Side-chain changes in a minibinder against a TNF receptor superfamily member 23-like protein

The starting design was a 63-residue minibinder with two helices, modelled against tumor necrosis factor receptor superfamily member 23-like from Castorimorpha. All structures and outcomes here were computed, so any statement about binding is a prediction with no measured affinity behind it.

Target sequence: MATTLLPALLLLTLLKMTTISESLSEQSPRLTDPESCSPKEYKSAGHCCELCPAGEYVGKPCVTPHTPGTCVKCGQGTFTNSANGLDSCCLCTTCRDDQEMVTNCSSTQNRVCQCQTGRFYQDLQDFEHCTPCSKCPKGKLVLRKCNATADTVCSLAAPNRRNWLWILSVVLTQLLWSSSLS

Starting binder sequence: MTLRELRREMQEELQQMEYHIRQLQEQVQDGNRNAEEMLQESQRQYRRQQRYYQRRLRRARAQ

Co-folded model of the target and the binder:
């Protein structure tokens, strides 16, 4: 009788201590640090400011915390592609002499360049280049045409002239066989 | 374009890109997660421009 009551009391005590421990762990701070800004803010002069939207940058930071400052549109040839706290816009890429423009620079999007026709992009360790497309050697077929991102793919073997000659020899043998039976 | 003009163009563009990358690094450090993608892309673009200018300098010296 006493041996069954003692384990039950220990179990109840342990359950109560577990419950208290879980209650204490549920008291998480609602904000991390009062000095930390929310994900939609940036820190300026000791307080948090709202981000400027894509296509704009911070002209003047906010004076009143948790408000936007002055946001200014990116000038020509510059962009920001996400909400930000930058004091200037990023410079758009200029296409190289072996590239052509696919997408123009805008205030919200960088310029996108690709290799000119007849070339493909190659990103080697220290050599980013538009490389002229390969031509398949005589006797090999073009399996895939070159495009701006991948070179020509050639067949590994020439079209099989020996298979064609072998097929002809089989056909000729069949024809000769047919003639002698008749 | 002279070698001196090419070096000046390179220095101006790369310094401007370095400044923007530092600004993005500060924003990421301050908890602006929206700046992480911009930072990574800006760093890729910077490395690309470094290699581009190194090639142009090699070509200009060979002439």
């Amino acid at each position: 009788m006493a041996t069954t009551l003692l384990p039950a009391l220990l179990l109840l005590t342990l359950l109560k201590m577990t419950t208290i421990s879980e209650s204490l762990s549920e008291q998480s701070p609602r904000l991390t640090d009062p000095e930390s800004c929310s994900p939609k803010e940036y820190k300026s002069a000791g307080h948090c400011c709202e981000l400027c939207p894509a296509g704009e940058y911070v002209g003047k930071p906010c004076v009143t915390p948790h408000t936007p400052g002055t946001c200014v549109k990116c000038g020509q040839g510059t962009f920001t592609n996400s909400a930000n706290g930058l004091d200037s816009c990023c410079l758009c890429t200029t296409c190289r002499d072996d590239q052509e423009m696919v997408t123009n620079c805008s205030s919200t999007q960088n310029r996108v360049c690709q290799c000119q026709t007849g070339r493909f992009y190659q990103d080697l360790q220290d050599f980013e280049h538009c490389t002229p497309c390969s031509k398949c050697p005589k006797g090999k077929l073009v399996l895939r045409k070159c495009n701006a991102t991948a070179d020509t793919v050639c067949s590994l073997a020439a079209p099989n002239r020996r298979n064609w000659l072998w097929i002809l020899s089989v056909v000729l043998t069949q024809l000769l066989w047919s003639s002698s039976l008749s | 374009m002279t070698l001196r003009e090419l070096r000046r163009e390179m220095q101006e563009e790369l310094q401007q890109m370095e400044y923007h990358i530092r600004q993005l690094q500060e924003q990421v450090q301050d908890g602006n997660r929206n700046a992480e993608e911009m930072l990574q892309e800006s760093q890729r673009q910077y490395r690309r421009q470094q290699r581009y200018y190194q090639r142009r300098l090699r070509r200009a010296r060979a002439q």

Helix 1 lay along the target loop from G85 to C90. Binder Y19 and Q23 hydrogen-bonded to target D87, H20 bonded to S88 and the C89 backbone, and L24 rested on L86. On helix 2, binder M38 touched target T80 and L86, Y52 lay against R96, and R48 and R51 formed salt bridges with E128. Each trial was built on and compared with the best design so far, called the reference. Changed residues always belong to the binder, and their contact partners to the target.

In trial 1, R33->P + R48->L left the calculation indifferent. P33 reached target P39, where arginine had no stable partner. L48 still touched target E128 but could not form a salt bridge, and binder R51 also stopped packing there. The gain and losses may have offset each other, and the starting design remained the reference.

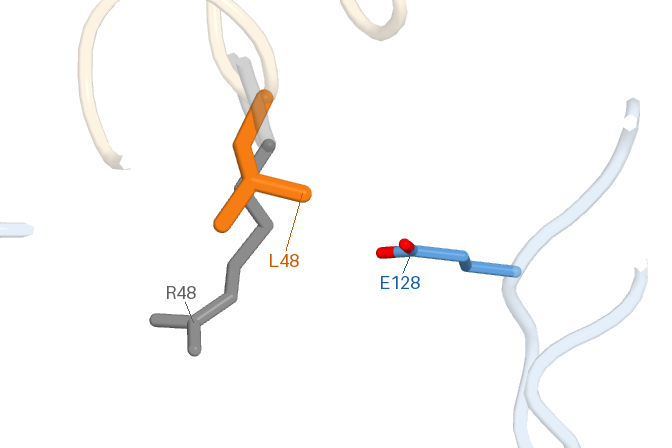
R48->L beside target E128, with the old side chain gray, the new one orange and target residues blue. These views use one predicted model apiece and draw its polar contacts as dashes; only those that persist from model to model count as bonds in the text.

Trial 2, E13->H + H20->Y, was favored by the calculation. H13 settled against target L91, which glutamate had only grazed. Y20 gave up histidine's hydrogen bonds but covered target L86, S88, C89 and C90. Both rings plausibly suited this partly nonpolar surface, though their contributions were not separated. This design became the reference.

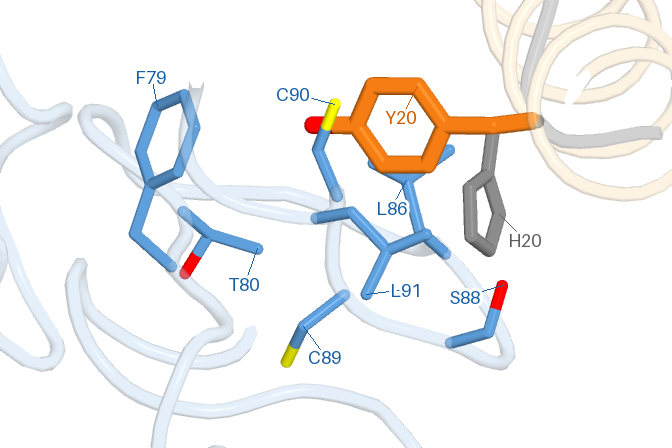
H20->Y with target L86, S88, C89 and C90.

The pair E41->M + R48->L was disfavored in trial 3. M41 found target F79, and L48 met F127 and E128, where arginine had by now made little contact. However, the binder shifted, pulling its H13 and Q16 off target L91 and its D30 off K43. The new hydrophobic contacts apparently did not compensate, and neither change was kept.

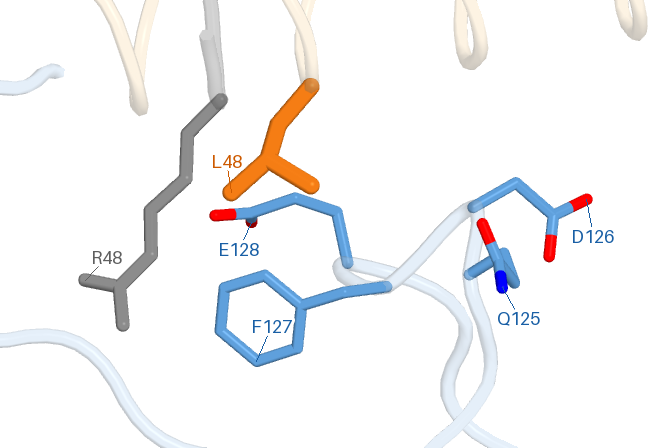
R48->L with target F127 and E128.

In trial 4, Q16->H + Y20->N was favored. H16 stayed against target L91, as glutamine had, and added a hydrogen bond to the C89 backbone. N20 covered less surface than tyrosine but bonded to both the side chain and backbone of target S88 while still touching C90. Compact polar groups seemed well matched to the loop's exposed backbone. Both changes were carried forward.

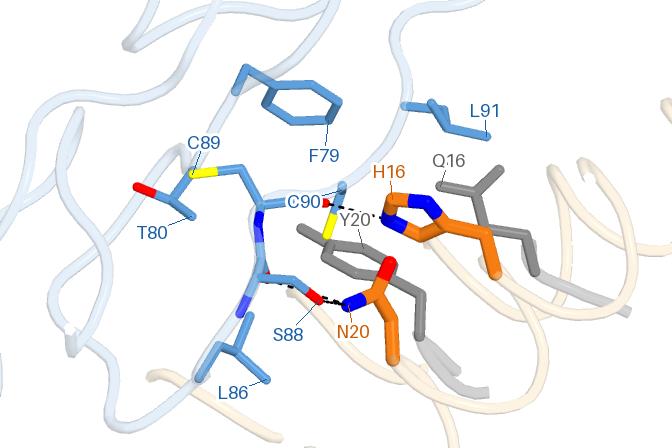
Y20->N and Q16->H with target S88, C89, C90 and L91.

Trial 5 combined R33->P + R48->L + Y52->S and was strongly disfavored. P33 again touched target P39, and L48 forfeited the reference's salt bridge to E128. The first two changes had been neutral together in trial 1, which cast suspicion on Y52->S, although the background differed. Neither Y52 nor S52 held a stable target contact here, so the contacts did not explain such a role.

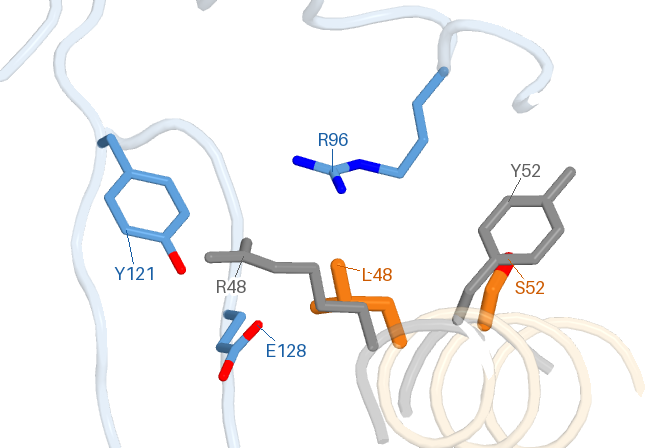
R48->L and Y52->S with target R96, Y121 and E128.

The calculation also strongly disfavored E26->R + Y52->S in trial 6. No reliable binding arrangement emerged, even though neither original residue had a persistent target partner. Loss of the tyrosine could have weakened the helical fold, but the charge reversal at position 26 could also have been responsible.

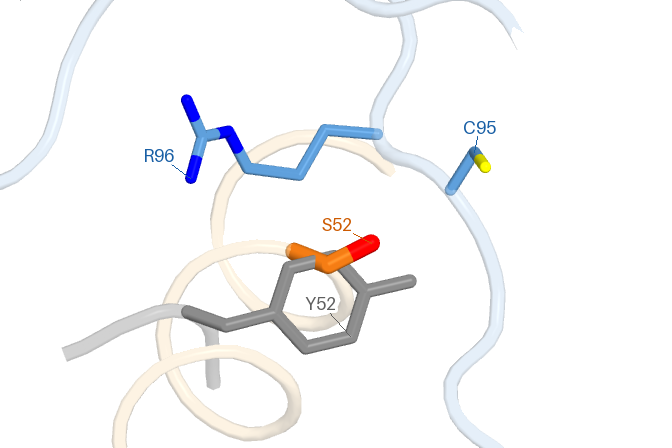
Y52->S near target C95 and R96.

H16->L + R33->P, in trial 7, was heavily disfavored. The binder could not be placed with confidence. Leucine might suit target L91, but its side chain cannot reproduce histidine's hydrogen bond to the C89 backbone. That loss was a plausible cause, though proline may also have disturbed the start of helix 2.

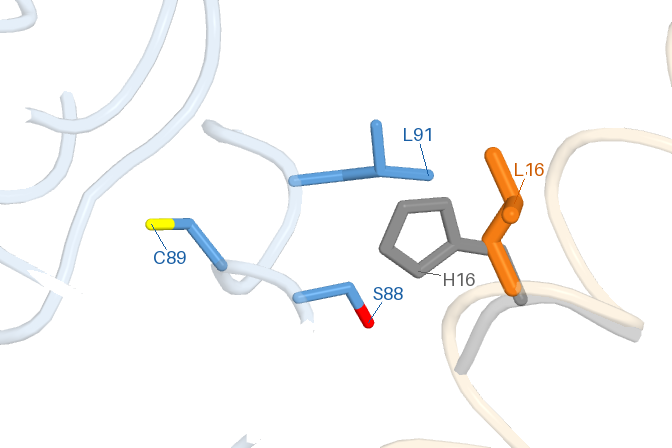
H16->L, laid onto the earlier design's pose, with target S88, C89 and L91.

In trial 8, N34->G + Q45->R + R59->Y was disfavored by a wide margin. G34 made a backbone hydrogen bond to target S82, where asparagine had only brushed A83. R45 exchanged a hydrogen bond to target T93 for packing on F79, and Y59 lost arginine's salt bridge to D97. The polar links surrendered by helix 2 may have outweighed the gains.

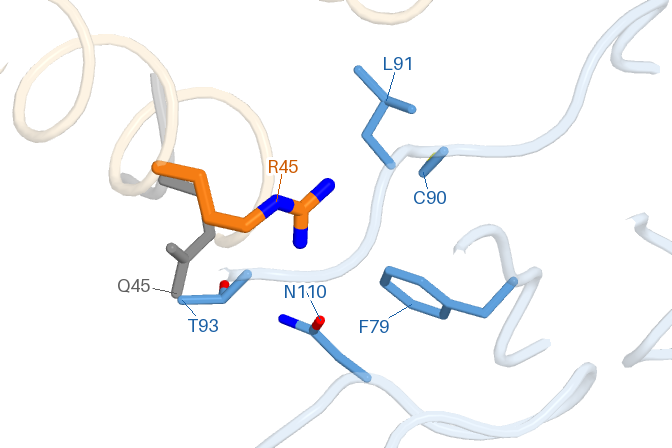
Q45->R with target F79, T93 and neighboring residues.

Trial 9, V28->A + D30->S + Y53->F, was favored by the calculation. None of the new side chains held a lasting target contact, and D30's contact with target K43 disappeared. Unchanged binder N34, however, gained a hydrogen bond to the target A83 backbone. The benefit was probably indirect, perhaps through better seating of the turn between the helices. All three changes entered the reference.

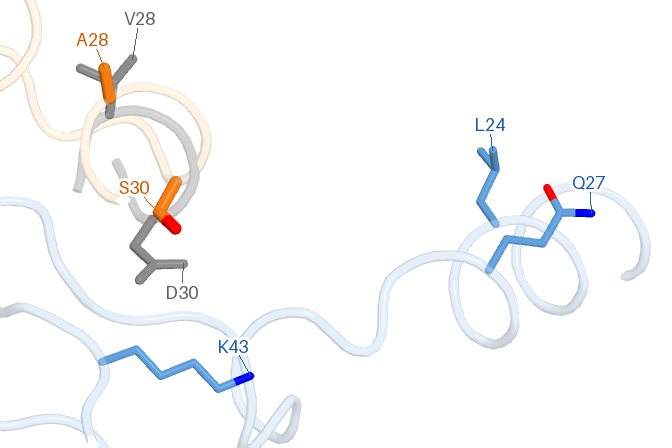
D30->S and V28->A with the target's own L24, Q27 and K43.

The changes N20->Y + Q23->R were strongly disfavored in trial 10. R23 formed a salt bridge with target D87, but the binder moved, and Y20 landed on T78 and L91 without asparagine's bonds to S88. Binder Q27 picked up bonds to target D87, while binder H13, H16 and Y19 lost their respective links to L91, C89 and D87. Charge pairing apparently could not make up for the disrupted network.

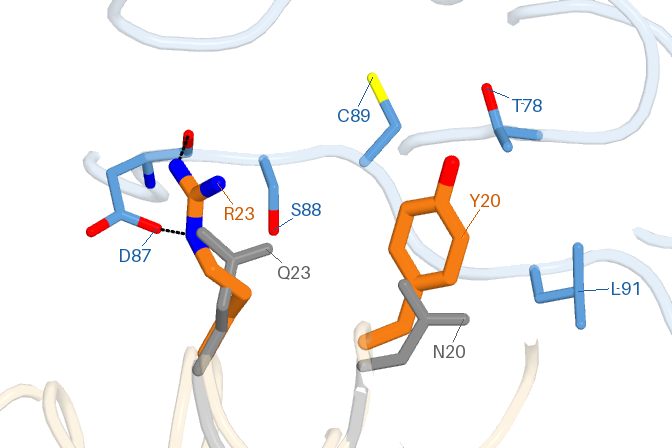
N20->Y and Q23->R with target T78, D87, S88 and L91, the old binder laid onto the new pose.

For N20->Y + R48->L in trial 11, the result was again strongly unfavorable. Y20 regained its earlier footprint on target L86, S88, C89 and C90, at the expense of the S88 hydrogen bonds. L48 traded the E128 salt bridge for contact with F127. Both helices thus swapped polar interactions for packing, and either swap could have been costly.

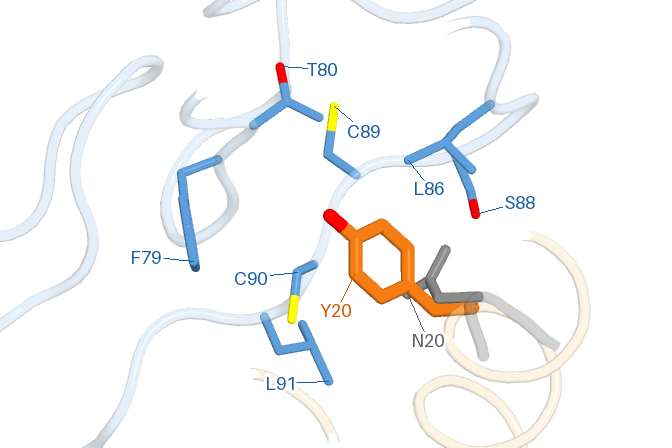
N20->Y with target L86, S88, C89 and C90.

Trial 12, Y19->G + L24->M, was neither favored nor disfavored. Glycine removed tyrosine's hydrogen bond and packing with target D87, while methionine took over leucine's contact with L86. Binder Q23, already bonded to D87, now also packed against it and may have covered the loss. The reference was retained.

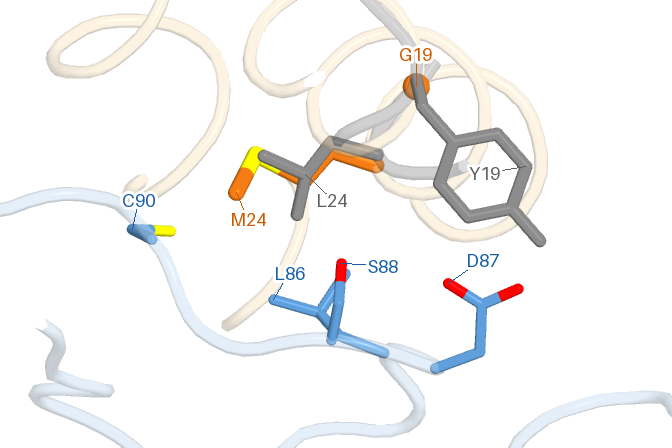
L24->M and Y19->G with target L86 and D87.

The calculation weighed heavily against M38->K + R55->M in trial 13. No dependable complex was predicted. M38 had nestled against target S82 and N84, where a charged lysine may be hard to accommodate. Removing R55 should have eased repulsion from target R96, making position 38 the likelier, though unproven, cause.

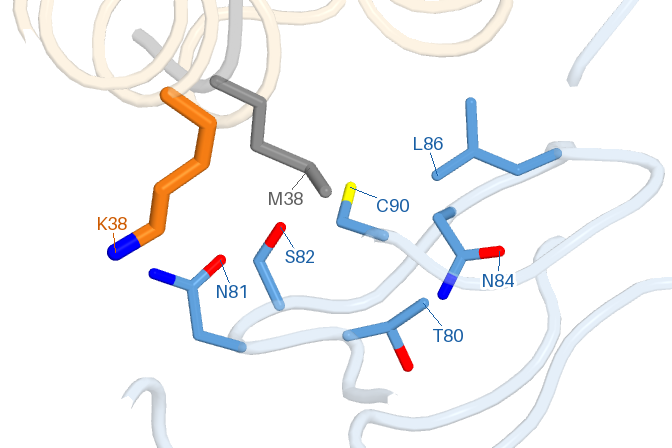
M38->K with target S82, N84 and L86.

In trial 14, N20->Y + R48->Q was strongly disfavored. Y20 again replaced the bonds to target S88 with broad packing, and neutral Q48 scarcely reached E128. A polar residue at 48 therefore did not rescue the combination from trial 11, leaving both the tyrosine and the missing charge as possible causes.

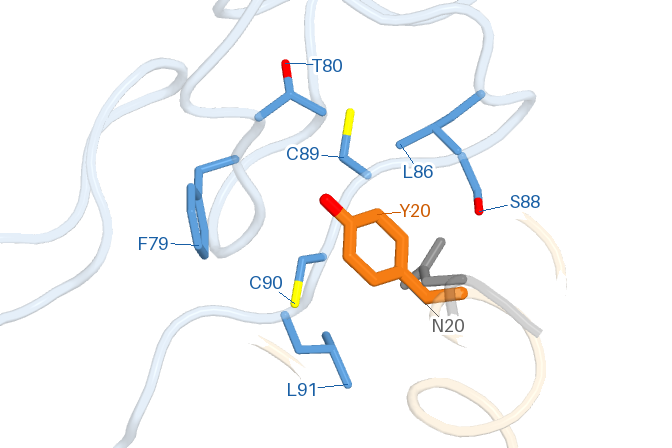
N20->Y beside target S88, C89 and C90.

R51->L + R55->K made no appreciable difference to the calculation in trial 15. L51 moved from target D126 and E128 to F127, a reasonable partner for leucine. K55 no longer sat near the like-charged target R96 and only skimmed H129. These positions appeared tolerant, and the reference stood.

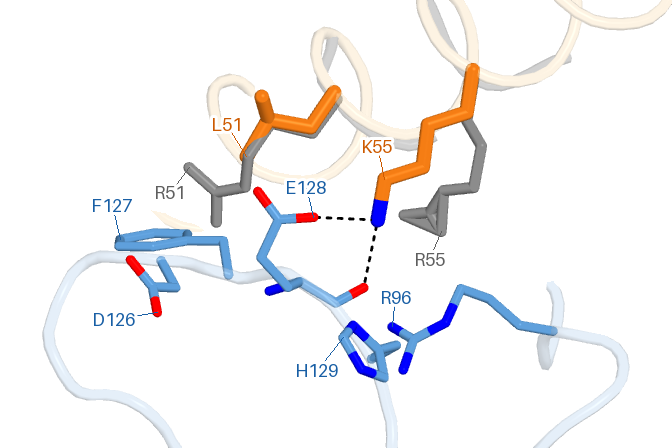
R55->K and R51->L with target R96, D126, F127, E128 and H129.

Trial 16 introduced Y19->W + N34->H, which was sharply disfavored. The binder was displaced, with W19 leaving target D87 for L91, and H34 leaving S82 and A83 for target L51. Binder H13, H16 and N20 lost links to the loop, while binder E9 met target D97, bonding to its backbone despite their like charges. The larger rings may not have fitted the original arrangement.

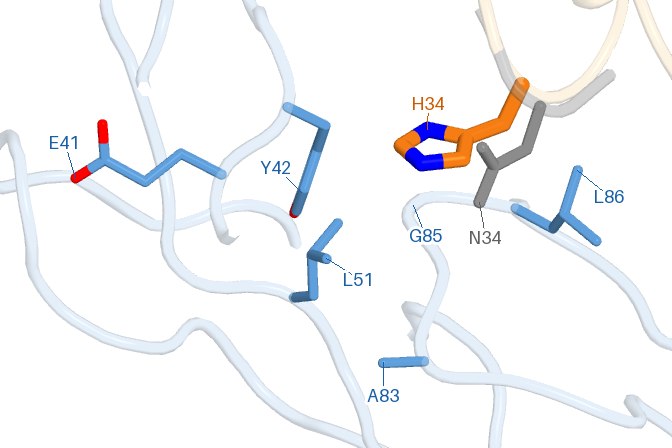
N34->H with target L51 and A83, the old binder laid onto the new pose.

With N20->Y + Q23->R + Y52->S, trial 17 was strongly disfavored. As in trial 10, the binder slid, Y20 met target T78 and L91, R23 paired with D87, and binder H16 and Y19 lost their hydrogen bonds. S52 still touched target R96, as tyrosine had. The first two changes had already produced a large decline, so little could be inferred about the serine.

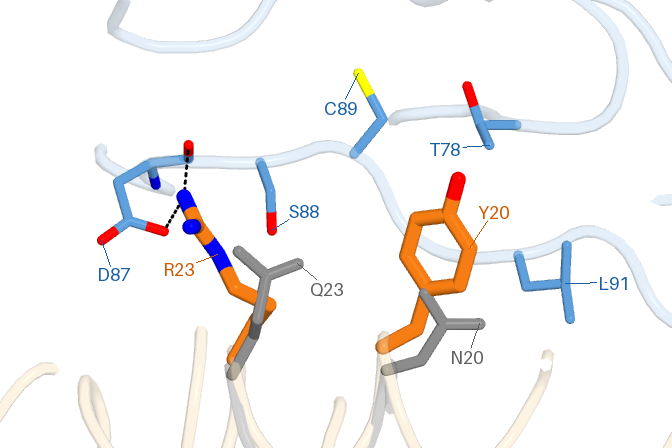
N20->Y and Q23->R with target T78, D87 and L91, the old binder laid onto the new pose.

In trial 18, M38->Q + S42->W was markedly disfavored by the calculation. Q38 bonded to the target A83 backbone instead of packing on S82 and N84. W42 pressed against target L86 and C90, where serine had only skirted C90. The binder shifted, separating its H16 from target C89 and L91 and breaking its Y19 bond to D87. Tryptophan may have acted as a wedge, although the loss of methionine could also have mattered.

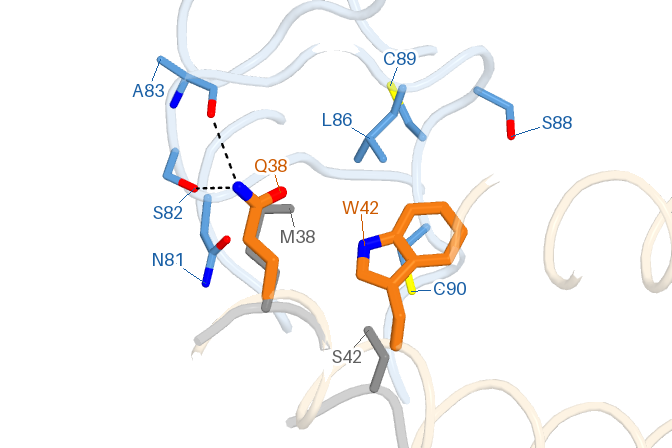
M38->Q and S42->W with target S82, A83, L86 and C90.

The best design overall came from trial 9 and was strongly favored over the start, with a confidently predicted interface. It carried E13->H + Q16->H + H20->N + V28->A + D30->S + Y53->F.

Final binder sequence: MTLRELRREMQEHLQHMEYNIRQLQEQAQSGNRNAEEMLQESQRQYRRQQRYFQRRLRRARAQ

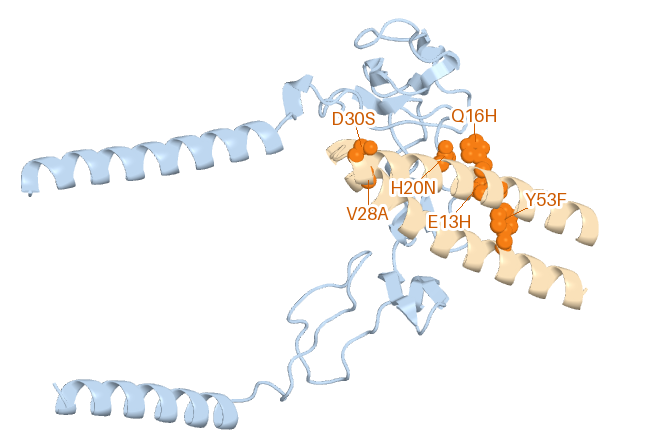
The final complex, with the target pale blue, the binder pale orange and side chains that differ from the start as orange spheres.

The predictions favored a helix 1 that matched the target's G85 to L91 loop with well-placed hydrogen bonds. On the binder, this meant histidines at 13 and 16 against target L91, with H16 also bonding to the C89 backbone, a compact asparagine at 20 for S88, and glutamines at 23 and 27 for D87 and G85. Leucine or methionine at 24 covered target L86. On helix 2, the preferred design placed N34 and nonpolar M38 against target S82 to N84, Q45 at T93, a positive charge at 48 near E128, and tyrosine at 52 beside R96.

Binder positions 51 and 55 tolerated substitution, and Y19 could be removed alongside L24->M. The calculations argued against combinations that returned tyrosine to 20 once H16 was present, put serine at 52, replaced H16 or M38, or added bulk at 19, 23, 34 or 42. Because changes were always tested in groups, these preferences remain inferences, but new contacts were consistently disfavored when they came with a displaced binder and a weaker predicted hold on the loop.